# Reading an antibody interface with a Deinococcus ACT domain-containing protein

The target is an ACT domain-containing protein from Deinococcus: MSVMESEARKRGSMVTLQRLDGEYAILKLSPDTTPPDWAFQGDFSSITRTPSELSIVCDARFAPLQAKAEIGWVVYQLVGQFGFDQFGILESLIRPLADAGISILSISTFDTDYILVKHTHEEQARAALSAAGHQFSETPEVPVG

The starting antibody Fv, with heavy (HC) and light (LC) chains each numbered sequentially: VH: QVQLVQSGAEVKKPGASVKVSCKASGYTLTDYYDHWVRQAPGQGLEWIGKIDPEDGETHFNQKFEDRATLTVDRSTSTVYMELSSLRSEDTAVYYCAKGYTPWLEYWGQGTTVTVSS VL: DIQMTQSPSSLSASVGDRVTITCRTSGNIYGLLAWYQQKPGKAPKLLIYNARIRADAVPSRFSGSGSGTDYTLTISSLQPEDFATYYCQHRYGGLTTFGGGTKVEIK

The two are predicted to dock like this:
């Protein structure tokens, strides 16, 4: 398979995205902080330690009163498992969002990726990803009231 | 110690505007949204809107969207709420509120606005 | 917008009673709810945030519970200083709404 064929196929690739329930927060703690128990509650969390920070992504309802929190994030999981020899999949998701001017965070795991967008941009993000050929495994959250 | 100090009481006629200030001290103004909440005599709390002091981004309760304006003066750590086209129903105590989190941990003392002929 | 219905609007209770106040929402708010206490002539005071977590210095007799669209504030043993009006508030989706309030009167 030529490099040209591989890239063309990946640009046409579709993935299915699943919205995780609720709202997520991103917190910055001191790098020497022991990861707190509340950071591991719920269905998804990501904890990254560097020399300059302990960064925590977690369900917002478990985060205590803290300074340095970025709130209002929604999380989309790429459904399935993706090998390390596949490329262009993450780019196929984040490029349409960047082209639409939507600020994002991405978190890669062994099996898949997670894309975080602000709640206020969620409708625009879903539209941009759908226009790029991606699908969603459940109905978008609809405002009630 | 964290404090939010609001401007003094106002008496206005119908159709006028009012501008209430809220000066923060004891922590960094730009940490979280500043919220505005009012309470008419004998009534409950009514959220008006919020402003991000860092970039000036605002969000409003739809009821107030066309009459309320929120602004920030970062040099004085002061947020302003202006309500135009006042009616007698706008008579209330107006509070600013904020905290290190999105929850309303700190409240100003309230500013009484009276709208009467 | 997500609407909040708080009940009861008022209640009378004796010192030592267990008091419950409910807040229902028109849509799921995923636990992003707070409870406030307001005494006459004073600004509100944060009691409970994220549905269940007590703010600093709040007595342990105050507790919050619930999920989805149904939330409860409980005062396990009412004290004389607890007569006040109580409000719920949500912040899901970047906008916020207060419940209508519950006035607690001590007999």

All structures and binding outcomes here are computed predictions, and none is measured in an experiment.

## The light-chain loops

Problem 1. Are LC asparagine 50 to aspartate and LC tyrosine 92 to phenylalanine tolerated without loss of affinity?

Solution. No, predicted affinity falls steeply. In the parent, the best design so far, LC Asn50 of CDR-L2 hydrogen-bonds to the backbone of target Ala60, Arg61 and Ala63. LC Tyr92 of CDR-L3 hydrogen-bonds to target Arg19 and rests against Glu23 and His119. The variant cannot be placed reliably. Aspartate lacks the amide's hydrogen-bond donor and phenylalanine lacks the hydroxyl, so either could be responsible.

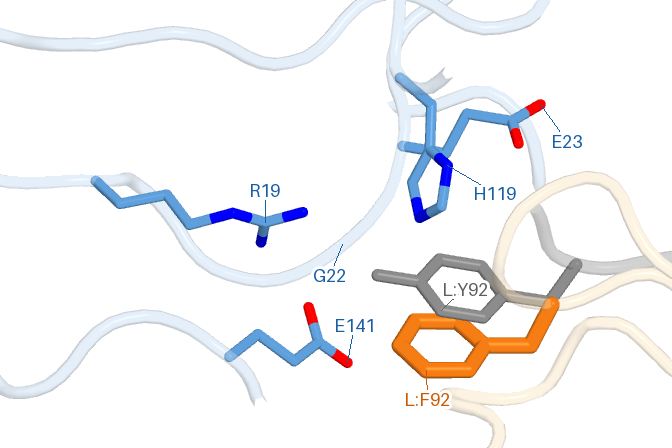
LC tyrosine 92 to phenylalanine, overlaid on the parent's pose, with the old side chain gray, the new one orange and target residues including Arg19, Glu23 and His119 blue. Here and below, any dashes link polar atoms that lie close in one sampled model; the discussion ignores those that don't recur across predictions.

Problem 2. Is binding lost with LC glycine 31 to histidine and LC arginine 91 to leucine?

Solution. Yes, predicted binding declines sharply. In the parent, LC Gly31 of CDR-L1 grazes target Arg61, while LC Arg91 of CDR-L3 forms a salt bridge with target Glu23 and leans on Ile71. No dependable complex emerges for the variant. Histidine may be an awkward neighbour for the target's arginine, but this trial cannot separate the two changes.

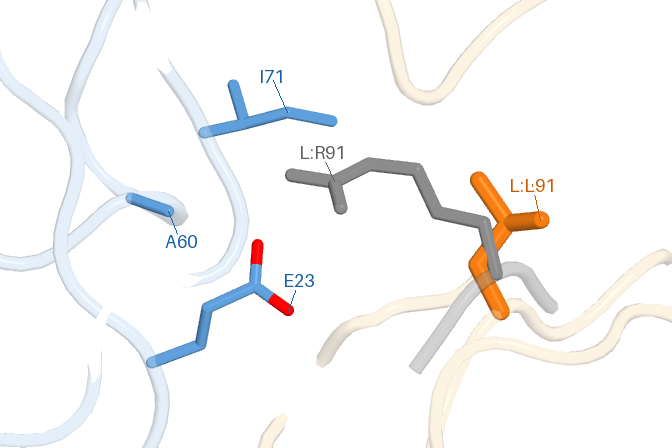
LC arginine 91 to leucine, overlaid on the parent's pose, with target Glu23, Ala60 and Ile71.

Problem 3. Should a variant with LC tyrosine 30 to arginine bind worse than the parent?

Solution. Yes, it is predicted to bind far worse. The tyrosine, in CDR-L1, lies against target Asp21 and Gly22, and with arginine the binding position becomes uncertain. The nearby aspartate might seem to invite a positive charge, yet this target loop apparently prefers a flat ring. The starting design remains the parent.

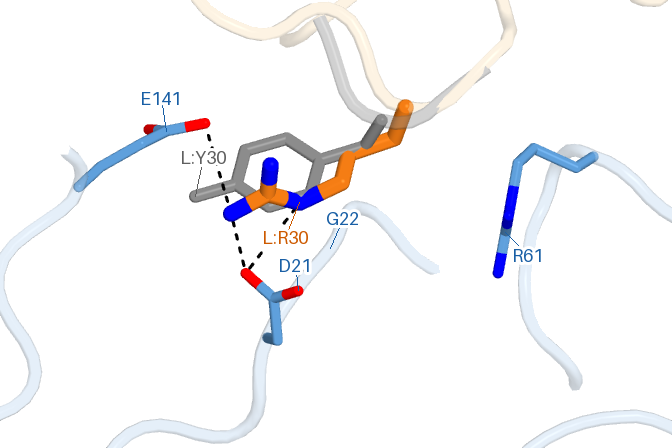
LC tyrosine 30 to arginine, with target Asp21, Gly22 and Arg61.

## CDR-H3 and CDR-L1

Problem 4. What is the expected effect of HC tyrosine 100 to leucine with LC arginine 91 to alanine?

Solution. They are expected to enhance binding, and both carry forward. In CDR-H3, HC Tyr100 only brushes target Gln66 and Ala67, whereas leucine settles against both and Lys68, its backbone hydrogen-bonding to that of Ala69. HC Tyr33 also gains contact with target Lys68 and Ala69.

LC Ala91 gives up the salt bridge to target Glu23, and LC Tyr49 loses its contact with target Pro64 and its bond to the Leu65 backbone. The closer heavy-chain fit may outweigh these losses, though neither change can take sole credit.

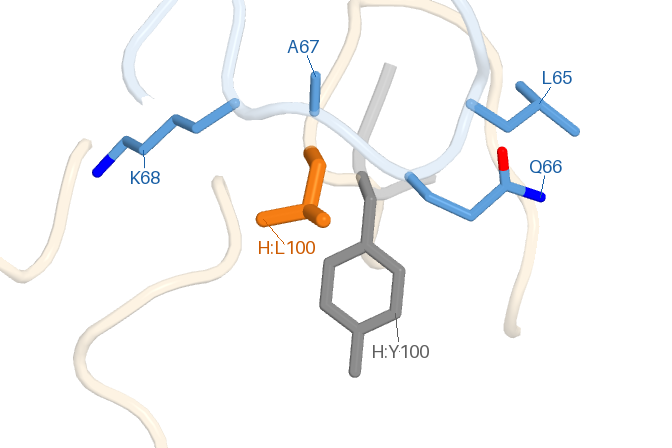
HC tyrosine 100 to leucine, with target Leu65, Gln66, Ala67 and Lys68.

Problem 5. Does LC glycine 31 to glutamate help or harm binding?

Solution. It helps predicted binding and joins the parent. The glycine has no consistent partner, whereas glutamate lies against Arg61, on a target helix, and forms a salt bridge with it. Since this is the only change, the new charge pairing is the likely reason.

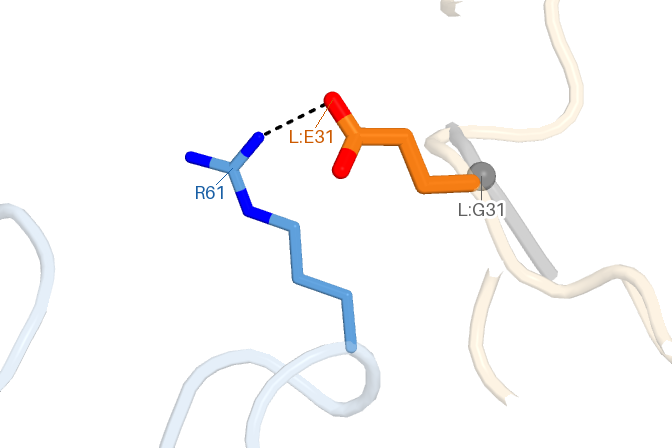
LC glycine 31 to glutamate, with target Arg61.

Problem 6. Does the binder tolerate HC leucine 100 to phenylalanine, LC tyrosine 30 to tryptophan and LC tyrosine 49 to phenylalanine?

Solution. No, modelled affinity drops greatly. All three positions keep their packing partners, but LC Trp30 lacks the tyrosine's hydrogen bond to target Asp21. Bonds from the HC Asp31 backbone to target Lys68 and from HC Tyr33 to the target Ala69 backbone also disappear, although HC Glu105 gains one to target Gln66. Perhaps the bulkier rings nudge polar groups out of alignment.

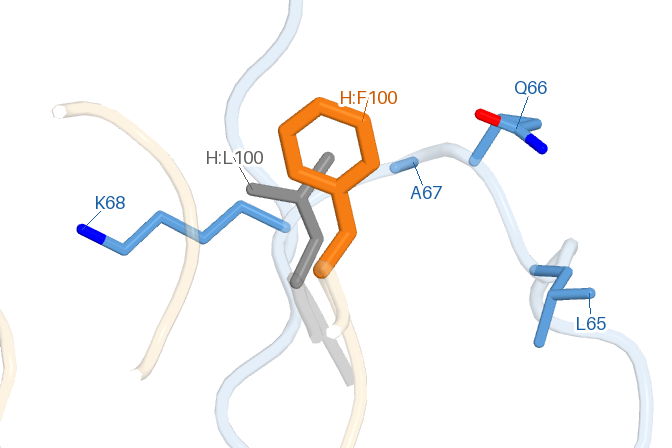
HC leucine 100 to phenylalanine, with target Leu65 through Lys68.

## CDR-L3 and the light-chain framework

Problem 7. Is binding lost with LC glycine 94 to methionine?

Solution. Yes, computed binding declines severely. This CDR-L3 glycine only skims target Glu23, Ile71 and Gly72, yet the methionine variant finds no convincing fit. There may be no room for a side chain, or the loop may need a backbone shape that glycine adopts easily.

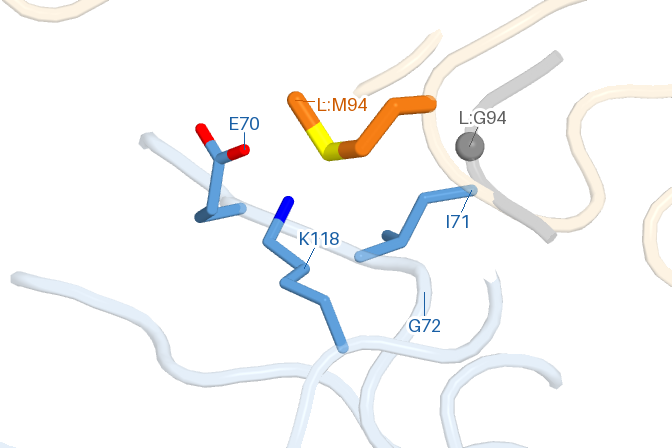
LC glycine 94 to methionine, overlaid on the parent's pose, with target Glu70, Ile71, Gly72 and Lys118.

Problem 8. Should we expect worse binding than the parent's from LC tyrosine 49 to tryptophan with LC glycine 93 to phenylalanine?

Solution. Yes, the prediction is much worse. In the framework, LC Trp49 keeps target Leu65 and adds Pro64. LC Phe93 keeps its backbone hydrogen bond to target Glu23 and adds contact with His119. Meanwhile, LC Glu31 stops packing against target Arg61. That loss may matter, but the contacts do not readily explain so large a decline.

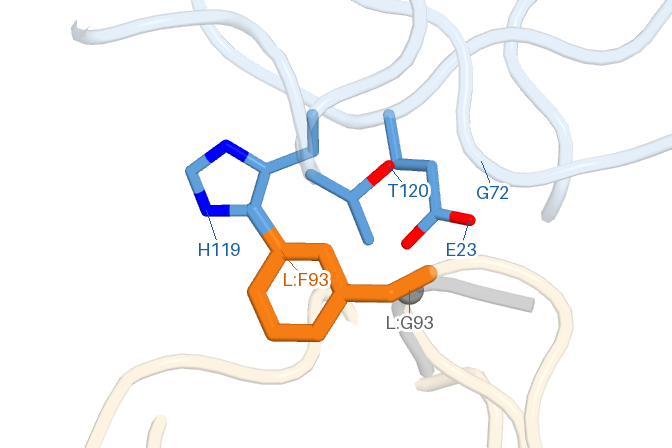
LC glycine 93 to phenylalanine, with target Glu23, Gly72, His119 and Thr120.

Problem 9. What effect should LC glutamate 31 to aspartate and LC tyrosine 49 to glutamate have?

Solution. They are expected to diminish binding greatly, and the variant's placement is unreliable. The shorter aspartate may struggle to reach target Arg61, while glutamate puts a charge where a ring covers nonpolar target Leu65. Either could be costly.

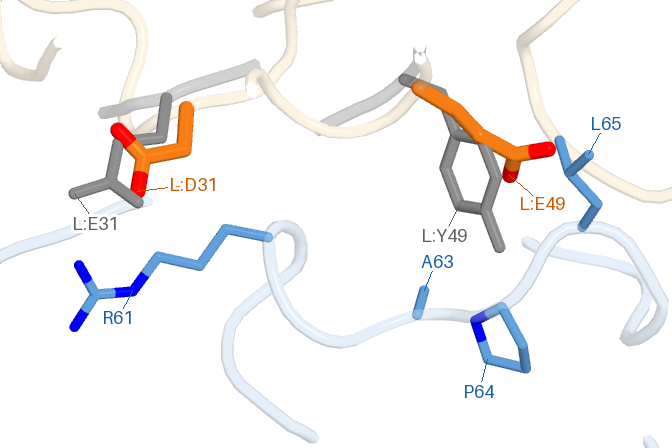
LC tyrosine 49 to glutamate and LC glutamate 31 to aspartate, overlaid on the parent's pose, with target Arg61, Ala63, Pro64 and Leu65.

Problem 10. Taken together, do LC tyrosine 49 to methionine, LC alanine 91 to isoleucine and LC tyrosine 92 to glutamate help or harm?

Solution. They harm predicted binding badly, so the parent is still the design from trial 5. Without a trustworthy complex, we can only infer causes. Methionine removes the ring from target Leu65, isoleucine adds bulk near target Glu23 and Ile71, and glutamate brings a like charge beside that same Glu23.

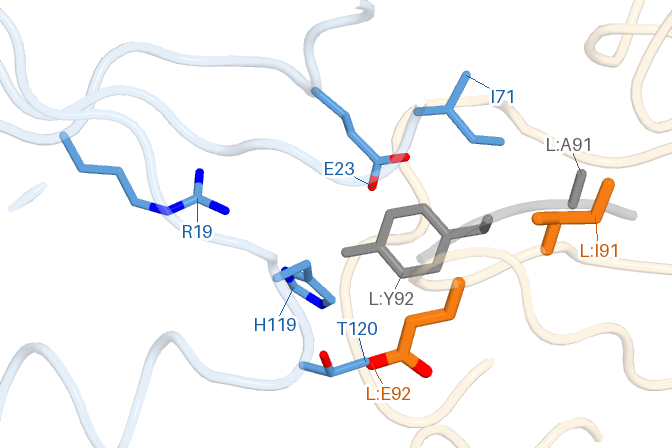
LC tyrosine 92 to glutamate and LC alanine 91 to isoleucine, with target Arg19, Glu23, Ile71 and His119.

## Across the loops of both chains

Problem 11. Are HC tyrosine 33 to aspartate and HC glutamate 105 to leucine tolerated?

Solution. No, predicted affinity falls. HC Tyr33, in CDR-H1, lies against target Lys68 and Ala69 and hydrogen-bonds to Glu70 and the Ala69 backbone. Aspartate holds none of these contacts, and HC Asp31 also loses its bond to target Lys68. In CDR-H3, HC position 105 touches target Leu65 either way, making the missing tyrosine the likelier cause.

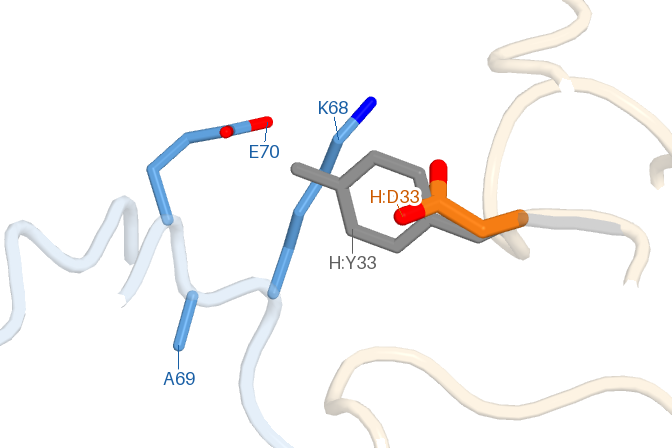
HC tyrosine 33 to aspartate, with target Lys68, Ala69 and Glu70.

Problem 12. Is binding lost with LC isoleucine 53 to asparagine, LC alanine 55 to valine and LC tyrosine 92 to leucine?

Solution. No, predicted binding improves, and all three carry forward. The two CDR-L2 positions go from having no steady partner to light contact, LC Asn53 with target Arg61 and LC Val55 with target Leu65. LC Leu92 meets target Glu23 and His119 as the tyrosine does. LC Asn50 gains a hydrogen bond to the target Ala60 backbone, while LC Tyr30 loses one to target Asp21. These small shifts single out no one change.

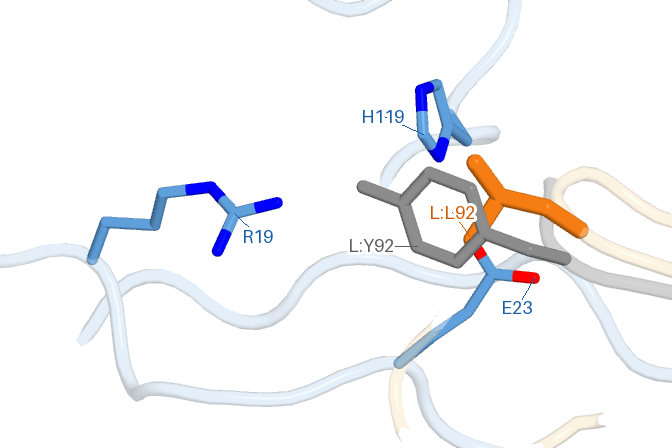
LC tyrosine 92 to leucine, with target Arg19, Glu23 and His119.

Problem 13. Should LC leucine 32 to threonine leave the variant binding worse than the parent?

Solution. Yes, far worse by prediction. This CDR-L1 leucine spans target Glu23, Ala60 and Arg61, whereas threonine meets Ile71 instead, and LC Asn50 loses its bond to the target Arg61 backbone. A new salt bridge from HC Lys50 to target Glu70 and contact between LC Tyr30 and target Glu23 do not compensate. Leucine's longer nonpolar side chain probably helps seat the target helix.

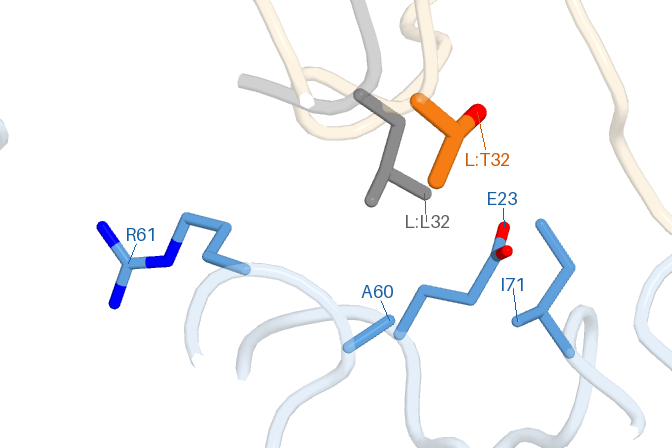
LC leucine 32 to threonine, with target Glu23, Ala60, Arg61 and Ile71.

Problem 14. What do we expect from HC leucine 100 to proline with LC tyrosine 30 to phenylalanine?

Solution. They are expected to diminish binding. Proline retains the contacts with target Gln66 through Ala69, and phenylalanine still covers target Gly22. A backbone hydrogen bond to target Lys68 merely moves from HC Asp31 to HC Thr30. The contacts leave this decline unexplained.

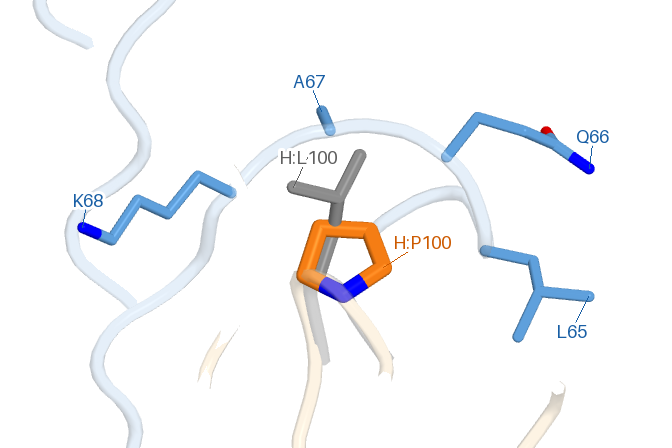
HC leucine 100 to proline, with target Leu65 through Lys68.

Problem 15. Do HC glutamate 105 to aspartate and LC leucine 92 to tyrosine help or harm?

Solution. They harm modelled binding, and the parent stands. HC Asp105 still meets target Leu65. LC Tyr92 keeps the leucine's partners and adds a hydrogen bond to target His119, and LC Tyr30 re-engages target Asp21. However, HC Tyr33 loses both its packing and its hydrogen bond with target Ala69, which may outweigh the light-chain gains.

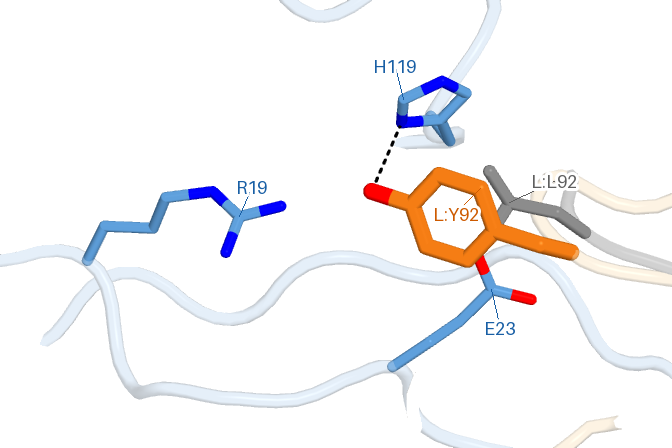
LC leucine 92 to tyrosine, with target Arg19, Glu23 and His119.

## The whole interface

The best design comes from trial 12 and is predicted to bind far better than the start. Its new residues are HC Leu100 and LC Glu31, Asn53, Val55, Ala91 and Leu92.

Its sequence: VH: QVQLVQSGAEVKKPGASVKVSCKASGYTLTDYYDHWVRQAPGQGLEWIGKIDPEDGETHFNQKFEDRATLTVDRSTSTVYMELSSLRSEDTAVYYCAKGLTPWLEYWGQGTTVTVSS VL: DIQMTQSPSSLSASVGDRVTITCRTSGNIYELLAWYQQKPGKAPKLLIYNARNRVDAVPSRFSGSGSGTDYTLTISSLQPEDFATYYCQHALGGLTTFGGGTKVEIK

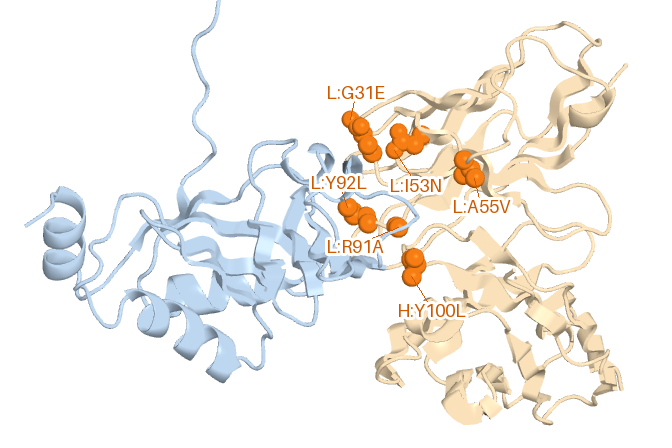
The final complex, with the target pale blue, the binder pale orange and side chains that differ from the start as orange spheres.

What does this target want? Around its Arg61, the predictions favor glutamate at LC 31 for a salt bridge and leucine at LC 32 for nonpolar packing, each supported by a single-change trial. An amide at LC 50 appears to suit the nearby target backbone.

Along target Leu65 to Ile71, they favor close cover. Target Leu65 is surrounded by HC Thr101, Trp103 and Glu105 and LC Leu46 and Tyr49, while HC Pro102 meets target Ile71. Between them, leucine at HC 100 and tyrosine at HC 33 combine packing with hydrogen bonds to the target Ala69 backbone, and acidic HC Asp52 and Glu54 pair with target Lys68.

Near target Gly22, Glu23 and His119, the favored design has a ring at LC 30, a small residue at LC 91, leucine at LC 92 and glycines at LC 93 and 94.

The predictions argue against arginine at LC 30, threonine at LC 32 and bulk at LC 94. Less certainly, because those changes come in groups, they disfavor acids at HC 33 and LC 49, 50 and 92, and tryptophan at LC 30 and 49. Throughout, they favor preserving the contacts at target Arg61 and Ala69 over adding new ones elsewhere.